A tyrosine on a strand near the start of the chain marked this site on GreA, a bacterial transcription elongation factor. It shared the surface with a second tyrosine, several aliphatic side chains and scattered charges, mostly on loops. The binder was a helical miniprotein of 79 residues. All structures and binding changes described here were computed, and none was checked by experiment.

Target sequence: MDSDPIYLSKQGLLKLERELKKLKTVDRPAIISEIKRAMQMGDLSENAEYHAAKETQVHLERKIAELEDKLSRARSIETSNIPSDKAYLFAKVRVKDLKNGEEIEYQLAPPDEADVDNDIISVKSPIGAALLGKELGDQVEIKVPAGIVRYEIMKISRE

Starting binder: MFEELEKVLKKPPKSKEEFNFMQVLFEQVIIMYPPKSKEAKEKADKIYEIFEEYYKTGKYDAEKAVKEVKELIKLLKAQ

Structure prediction before any mutation:
Amino acid sequence: MDSDPIYLSKQGLLKLERELKKLKTVDRPAIISEIKRAMQMGDLSENAEYHAAKETQVHLERKIAELEDKLSRARSIETSNIPSDKAYLFAKVRVKDLKNGEEIEYQLAPPDEADVDNDIISVKSPIGAALLGKELGDQVEIKVPAGIVRYEIMKISRE
Amino acid sequence: MFEELEKVLKKPPKSKEEFNFMQVLFEQVIIMYPPKSKEAKEKADKIYEIFEEYYKTGKYDAEKAVKEVKELIKLLKAQ
């Protein structure tokens, strides 16, 4: 391990590769064309369009560099046929909030595959770390910034 | 999780499914307890090499796997 690896599912790796390919083959040529168009003969607004396009280009190139770095450090994790007797990495874990009875389904993921908006949480997060390795019916108490949360594990699956 | 990893790695996998599970257990340990020292990183790399050898040839060096994982766990606990 000469550099710090990042860990991704095989699907997560393919997703990043597709995103990088799109950025380099679609988005990059498009912003180059937009910059060229903004530089041609124009009106008073052409400077604003040029500067906006250049700002977009800077963001795009930073994103490309970030993805290239991630892919160079990536190690793929095979996710098929993982047991569901415990909440292993990539498990879907349905929990019940013991305070209000509300049920939430989390998917455990490596930090670099987390997507909080879709309830895909990092195993290094407080909730993820507390759920990792737990079994059906286990209760966990988790200290989060907003206070203490208590969950009961209602279901573990691999979907 | 350290004990489960050690238990699972001491025997050759009997199927592709068992091999996948071994890899997931190893990787979740490494994610939760990243090797920081050069020695810990080298031990983790040796375990990856054992997995690679199994993937390519079907040969699993269980004696080396047990030795390397025990030493790795000791180093990770010390971090």
């Amino acid at each position: 391990m000469d550099s710090d690896p990042i860990y991704l599912s095989k699907q997560g790796l393919l997703k990043l590769e597709r995103e990088l390919k799109k950025l380099k083959t679609v988005d990059r040529p498009a912003i180059i064309s937009e910059i060229k168009r903004a530089m041609q003969m124009g009106d008073l607004s052409e400077n604003a369009e040029y500067h906006a396009a250049k700002e977009t280009q800077v963001h795009l190139e930073r994103k490309i560099a970030e993805l290239e770095d991630k892919l160079s450090r990536a190690r793929s994790i095979e996710t098929s046929n993982i047991p569901s007797d415990k909440a292993y990495l990539f498990a879907k874990v349905r929990v019940k909030d013991l305070k209000n009875g509300e049920e939430i389904e989390y998917q455990l993921a490596p930090p670099d595959e987390a997507d909080v908006d879709n309830d895909i949480i990092s195993v290094k997060s407080p909730i993820g770390a507390a759920l990792l390795g737990k079994e059906l019916g286990d209760q966990v108490e988790i200290k989060v910034p907003a206070g203490i949360v208590r969950y009961e594990i209602m279901k573990i699956s691999r979907e | 999780m350290f004990e489960e990893l050690e238990k699972v790695l001491k025997k050759p996998p009997k199927s592709k499914e068992e091999f996948n599970f071994m890899q997931v257990l190893f990787e979740q340990v490494i994610i939760m307890y990243p090797p920081k020292s050069k020695e810990a990183k080298e031990k983790a790399d040796k375990i990856y090499e054992i997995f690679e050898e199994y993937y390519k040839t079907g040969k699993y060096d269980a004696e080396k796997a047990v030795k390397e994982v025990k030493e790795l766990i000791k180093l990770l606990k010390a971090q």

The binder's second helix ran across the site, with Glu27, Ile30 and Ile31 against the target's Tyr7, and Phe21 and Leu25 against its Tyr88. Binder residues Glu4, Lys41 and Asp45 formed salt bridges with the target's Lys86, Asp4 and Arg75, respectively. Each step altered the best design so far, called the baseline.

## Step 1: E4R

E4R was predicted to be unfavorable for binding. In the binder's first helix, Glu4 had paired with the target's Lys86. Arginine kept the hydrogen bond to Tyr88 and found a new partner in Asp85, but placed a positive charge beside Lys86. That repulsion probably outweighed the new pairing, and the change was dropped.

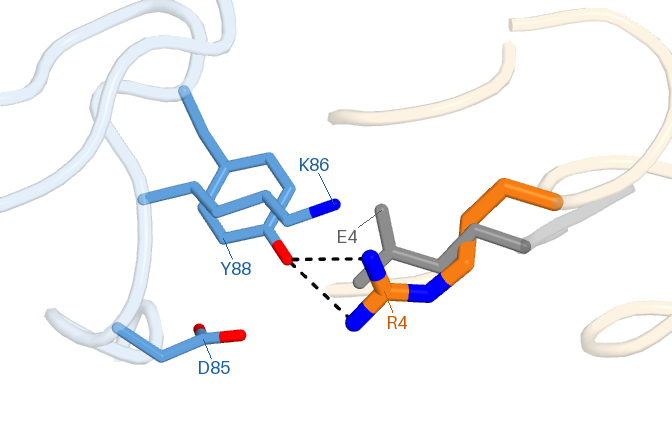
E4R near Asp85, Lys86 and Tyr88, with the old side chain gray, the new one orange and target residues blue. Throughout, dashed lines are the polar contacts of just the one model drawn; the text follows the consensus of the predictions, so the two can differ.

## Step 2: I30M

The computed effect of I30M on binding was favorable. Both side chains rested against the target's Tyr7, and farther back along the second helix, the binder's Phe21 gained contact with Ile82. Unbranched, flexible methionine may have fitted the aromatic ring more comfortably. Met30 entered the baseline.

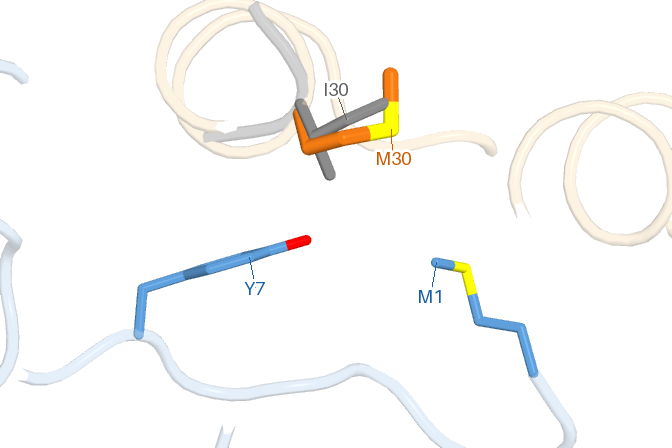
I30M beside the target's Met1 and Tyr7.

## Step 3: E4M, F21L, K41M, Y48I

Against the baseline, E4M, F21L, K41M and Y48I together sharply lowered predicted affinity. The variant could not be placed reliably on the target. The set removed the salt bridges to the target's Lys86 and Asp4, the hydroxyl that bonded to its Tyr7, and the ring lying against Ile82, Pro83 and Tyr88. No single change could be blamed, and the set was discarded.

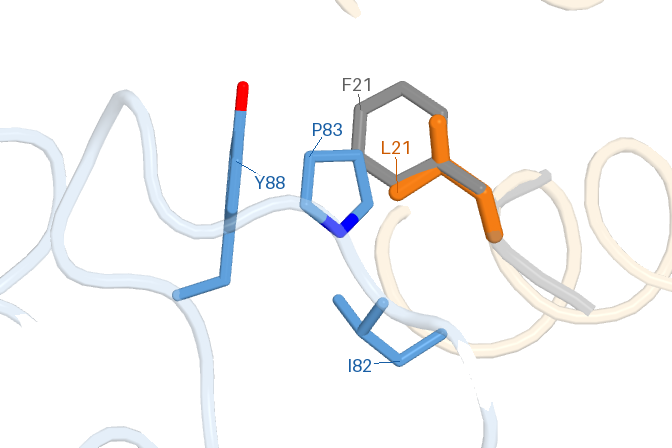
F21L near the target's Ile82, Pro83 and Tyr88, with the variant overlaid on the earlier pose.

## Step 4: Y48W

Y48W amounted to a predicted setback. In the binder's third helix, Tyr48 had touched the target's Met1 and Arg75 and hydrogen-bonded to Tyr7. Tryptophan retained only Arg75, and the binder's Asn20 lost its hydrogen bond to Ser80. The larger ring may have fitted poorly among its existing neighbors, and tyrosine stayed.

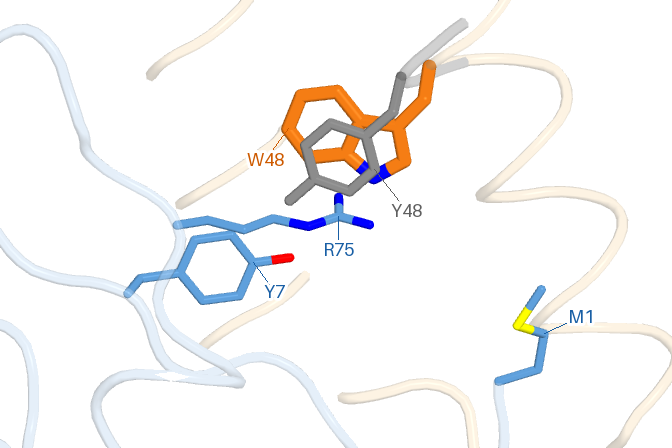
Y48W with the target's Met1, Tyr7 and Arg75.

## Step 5: I31T

I31T came out as unfavorable for modelled binding. The binder's Ile31, in the second helix, had bridged the target's Tyr7, Pro111 and Lys124. Threonine kept the latter two, including the backbone hydrogen bond to Lys124, and reached Val123, but both it and Met30 lost Tyr7. A smaller, more polar side chain apparently served this greasy patch less well, so isoleucine remained.

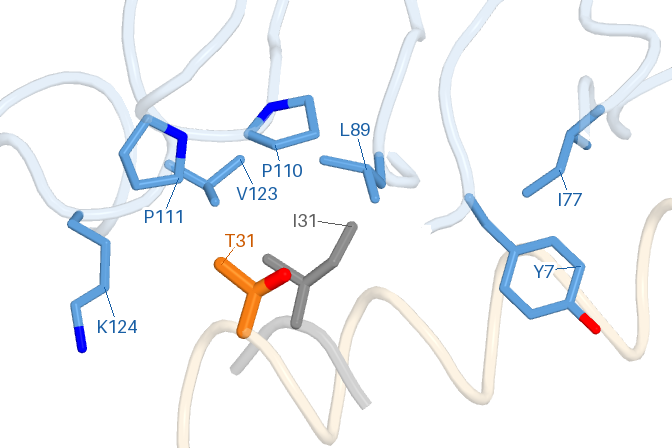
I31T among target residues including Tyr7, Pro111, Val123 and Lys124.

## Step 6: Q28R

The predicted effect of Q28R was strongly detrimental. Midway along the binder's second helix, Gln28 had lain against the target's Tyr88 and Leu89 and hydrogen-bonded to the Leu89 backbone. The arginine variant gave no dependable model of the complex. A longer, charged side chain probably could not be accommodated there, and the baseline stood.

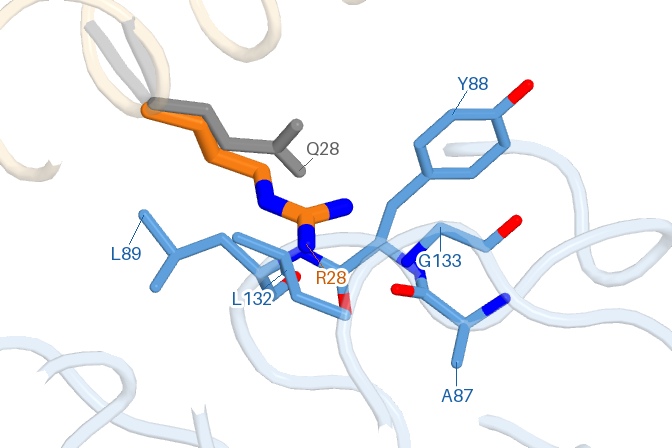
Q28R near the target's Tyr88, Leu89 and Leu132, with the variant superimposed on the earlier pose.

## Step 7: N20F, F21E, E27K, K41Y

Relative to the baseline, N20F, F21E, E27K and K41Y greatly reduced expected affinity. No convincing binding arrangement emerged. The changes removed the amide that bonded to the target's Ser80, put an acid against Ile82, Pro83 and Tyr88, reversed a charge beside Tyr7 and gave up the salt bridge to Asp4. Any of these might have mattered, and none was kept.

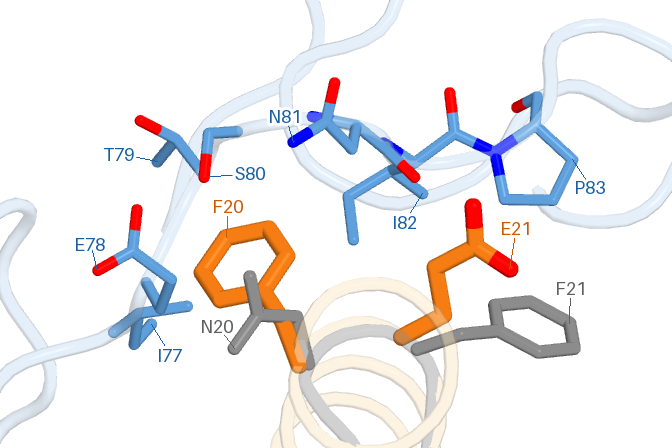
N20F and F21E along the target's Ile77 to Pro83, with the variant laid over the earlier pose.

## Step 8: F21Y

F21Y proved a large setback in the predictions. The added hydroxyl hydrogen-bonded to the target's Tyr88, and the ring still met Pro83. Contact with Ile82 disappeared, however, and the binder's Glu4 no longer nestled against Tyr88. The pocket may have had little room for a longer, more polar group, and the change was rejected.

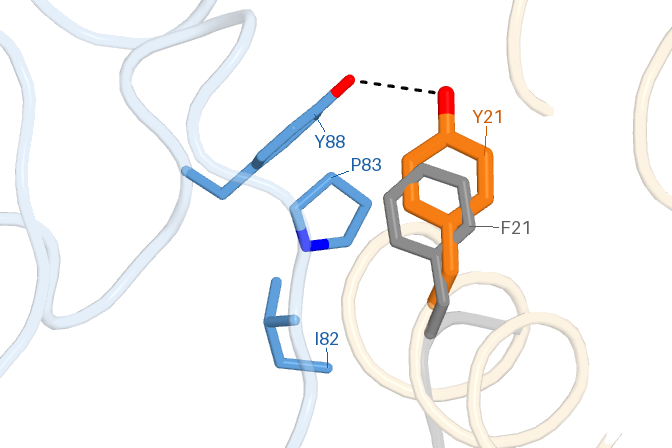
F21Y against the target's Ile82, Pro83 and Tyr88.

## Step 9: E17Q

E17Q was computed to be neutral for binding. Early in the binder's second helix, glutamine leaned on the target's Asn81 just as glutamate had. The negative charge seemed to contribute little, and the baseline kept Glu17.

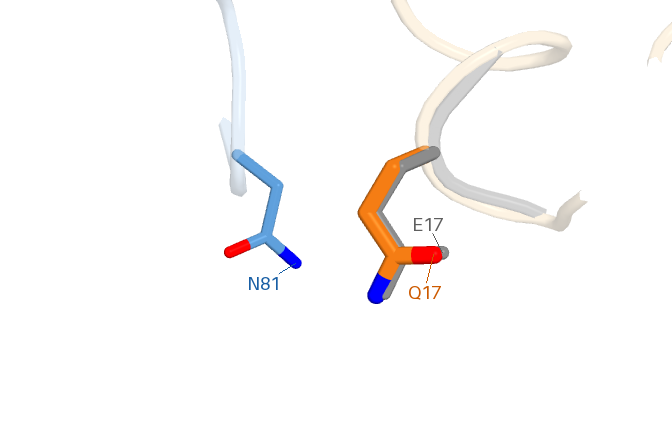
E17Q next to the target's Asn81.

## Step 10: P35A

The modelled effect of P35A on binding was detrimental. Pro35, in the loop after the binder's second helix, had only grazed the target's Met1, and alanine made no lasting contact. Elsewhere, the binder's Phe21 lost Ile82 and its Lys41 lost Met1. Proline may have helped indirectly by stiffening the loop, and it was retained.

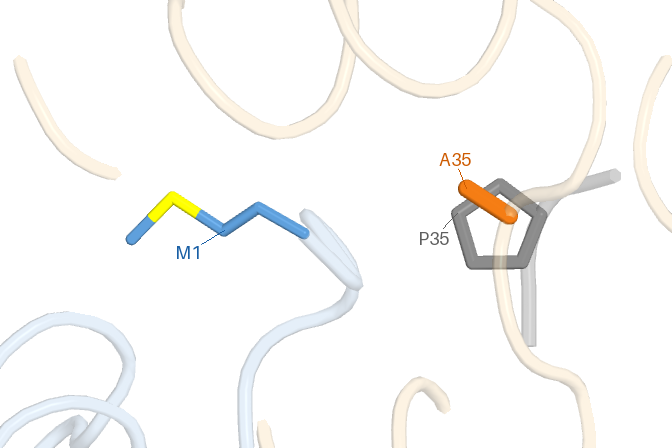
P35A near the target's Met1.

## Step 11: F21L

Compared with the baseline, F21L raised predicted affinity. Leucine held the target's Pro83 and Tyr88 but not Ile82. The binder's Gln28 gained Leu132 and its Met32 gained Lys124, while Asn20 lost a hydrogen bond to Ser80. Given the result with tyrosine, a compact nonpolar side chain probably let the helix settle better. Leu21 was carried forward, which suggested that it had not been the culprit by itself in step 3.

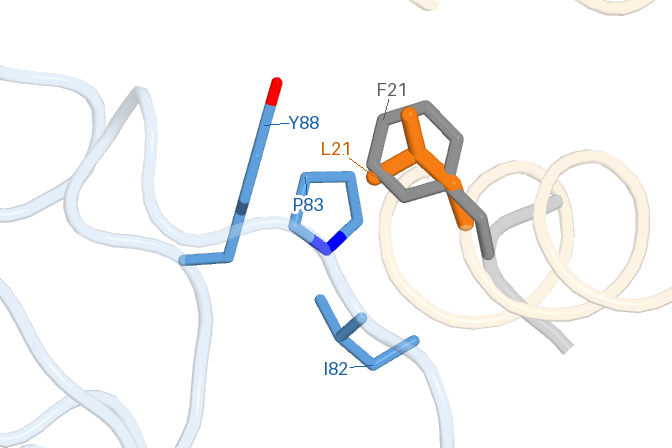
F21L beside the target's Ile82, Pro83 and Tyr88.

## Step 12: M1G, L25F, Q28A, M30A

Taken together, M1G, L25F, Q28A and M30A were a major predicted setback. The complex could no longer be modelled with confidence. The set stripped away side chains touching the target's Leu132, Leu89 and Tyr7, removed the hydrogen bond to the Leu89 backbone and added bulk against Tyr88. These effects could not be separated, and the baseline was unchanged.

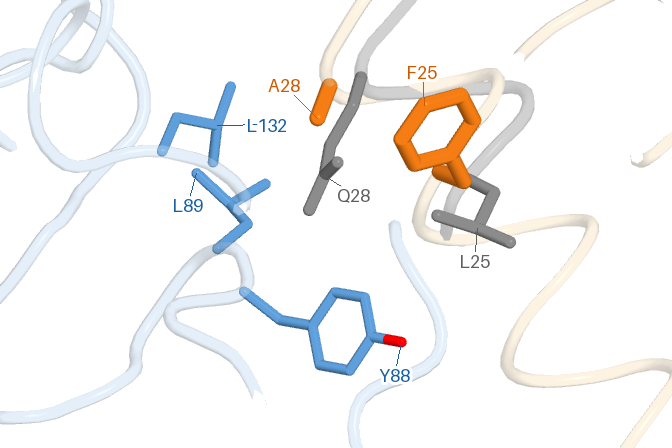
Q28A and L25F near the target's Tyr88, Leu89 and Leu132.

## Step 13: Y48W

Y48W, now alongside Leu21, was predicted to be strongly unfavorable. In this baseline, the binder's Tyr48 touched only the target's Arg75, and tryptophan did the same, while the binder's Glu27 regained contact with Tyr7. The contacts did not explain the drop, and the change was set aside.

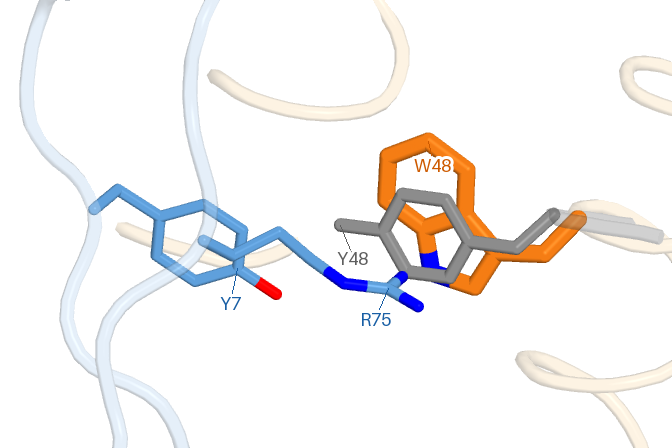
Y48W near the target's Tyr7 and Arg75.

## Step 14: K7R, E27A, Y48W, I73V

The combined effect of K7R, E27A, Y48W and I73V on computed binding was favorable. The binder's Ala27 touched the target's Tyr7, whereas Glu27 had rested on Ile77, and Trp48 now reached Tyr7 as well as Arg75. The binder's Arg7 sat near the like charge of Lys86, and position 73, in the fourth helix, stayed off the interface. Hydrogen bonds appeared from the binder's Glu17 to Asn81 and Asn20 to Ser80, and Leu21 reached Ile82, though Ile31 left Tyr7.

Since Y48W alone had twice lowered predicted binding, its effect apparently depended on its companions. Trimming residue 27 may have let the helices sit differently around Tyr7, but no variant isolated this. All four changes joined the baseline.

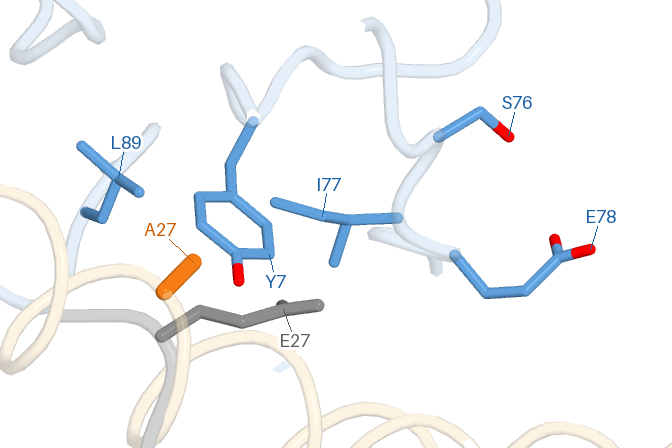
E27A among target residues including Tyr7, Ile77 and Leu89.

## Step 15: A27G

A27G left predicted affinity about level with the baseline. Glycine gave up alanine's contact with the target's Tyr7 and only brushed Ile77 and Leu89. The methyl group seemed dispensable, but with nothing gained, alanine stayed.

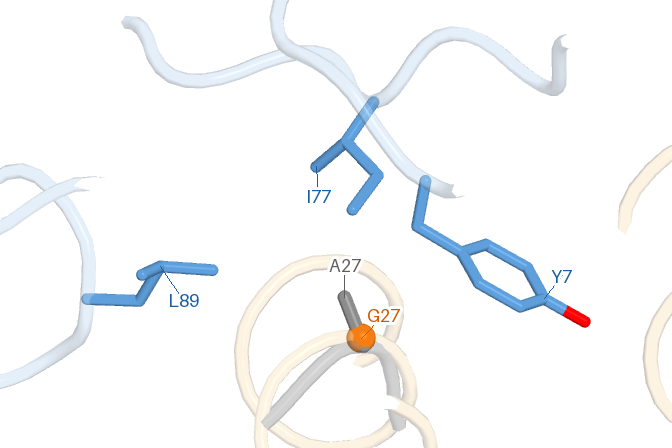
A27G with the target's Tyr7, Ile77 and Leu89.

## Step 16: M30R

M30R was a neutral change in the predictions. Like methionine, arginine lay against the target's Tyr7. It added a hydrogen bond to that residue and a contact with Pro5, but brought its charge close to Arg75. Gain and repulsion may have cancelled, and Met30 was kept.

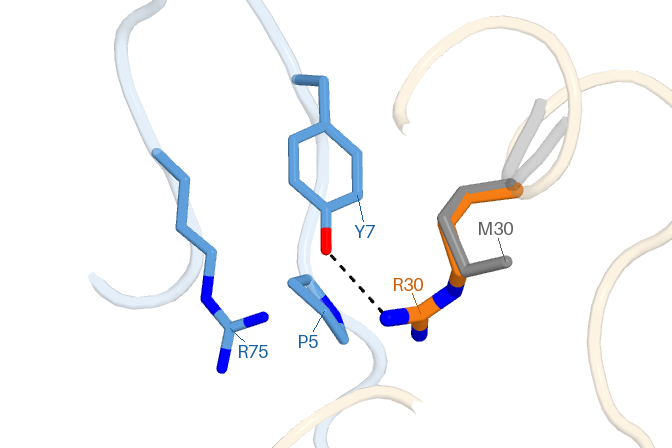
M30R near the target's Pro5, Tyr7 and Arg75.

## Step 17: L25M

L25M registered as neutral for expected binding. Both residues met the target's Tyr88 from the binder's second helix, suggesting that either medium-sized nonpolar side chain could cover the ring. Leucine remained.

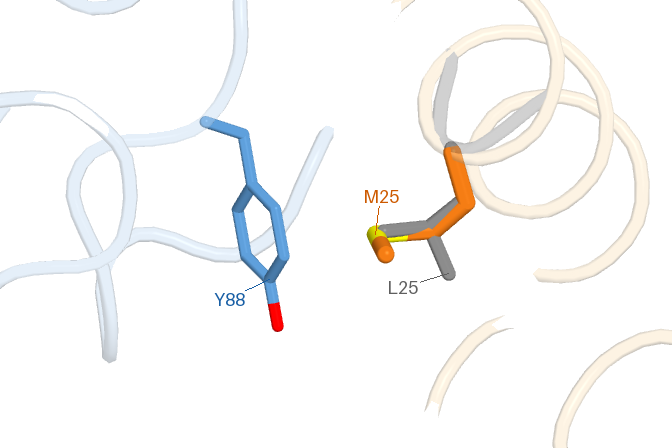
L25M against the target's Tyr88.

## Step 18: F26W

The modelled effect of F26W on binding was neutral. Tryptophan preserved phenylalanine's contact with the target's Tyr7 and added a hydrogen bond to it, while the binder's Glu17 lost its bond to Asn81. The exchange apparently brought no net benefit, and Phe26 stayed.

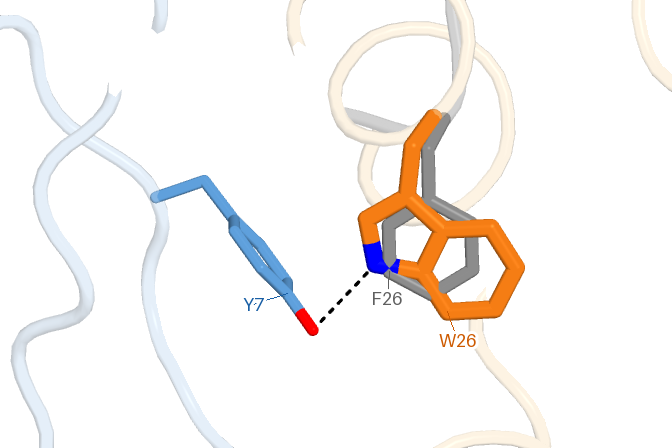
F26W beside the target's Tyr7.

## Step 19: E17S

E17S kept computed affinity close to the baseline. The binder's Glu17 had both touched and hydrogen-bonded to the target's Asn81, whereas the shorter serine bonded to that residue's backbone. As with glutamine, the position seemed tolerant of different polar groups, and the change was not adopted.

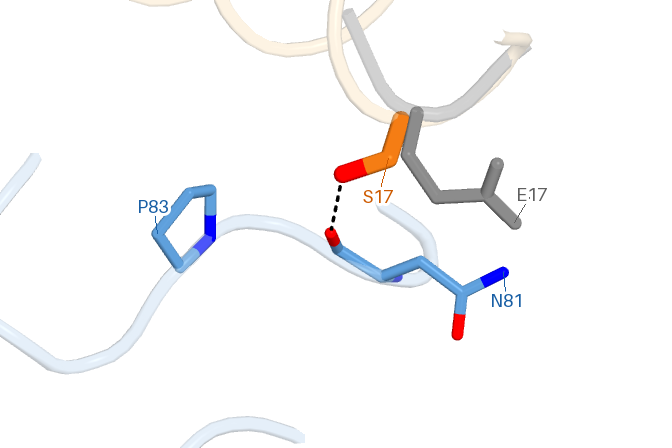
E17S near the target's Asn81 and Pro83.

## The resulting design

The best design came from step 14 and differed from the start by K7R, F21L, E27A, I30M, Y48W and I73V. It was predicted to bind far better than the starting binder, and its interface was modelled with confidence.

Final binder: MFEELERVLKKPPKSKEEFNLMQVLFAQVMIMYPPKSKEAKEKADKIWEIFEEYYKTGKYDAEKAVKEVKELVKLLKAQ

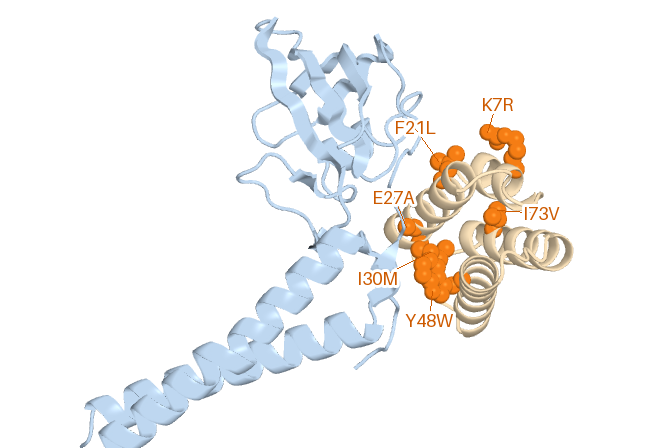
The final complex, with the target pale blue, the binder pale orange and side chains that differ from the start shown as orange spheres.

## What the predictions favored

The predictions favored a largely nonpolar second helix spanning the target's two tyrosines. At Tyr88, binder position 21 did best with leucine and poorly with tyrosine, while position 25 accepted leucine or methionine. Around Tyr7, they favored a long, unbranched side chain at 30, and tolerated either phenylalanine or tryptophan at 26 and alanine or glycine at 27. Position 31 preferred isoleucine to threonine against the target's Pro111 and Lys124, and Met32 covered Val123 and Leu132.

Among polar binder residues, the models preferred Gln28, bonded to the target's Leu89 backbone, and an acid at 4 facing Lys86. Arginine was disfavored at both positions. The best design also kept Asn20 against the target's Ser80, Lys41 against Asp4 and Asp45 against Arg75, though none was tested alone. Position 17 accepted each polar residue tried.

The predictions argued against replacing the binder's Pro35 with alanine, removing several interface anchors at once, or introducing Trp48 without the changes that accompanied it. They did not reliably reward an added hydrogen bond, and seemed to favor a close nonpolar fit around the target's tyrosines, with compatible charges at the edges.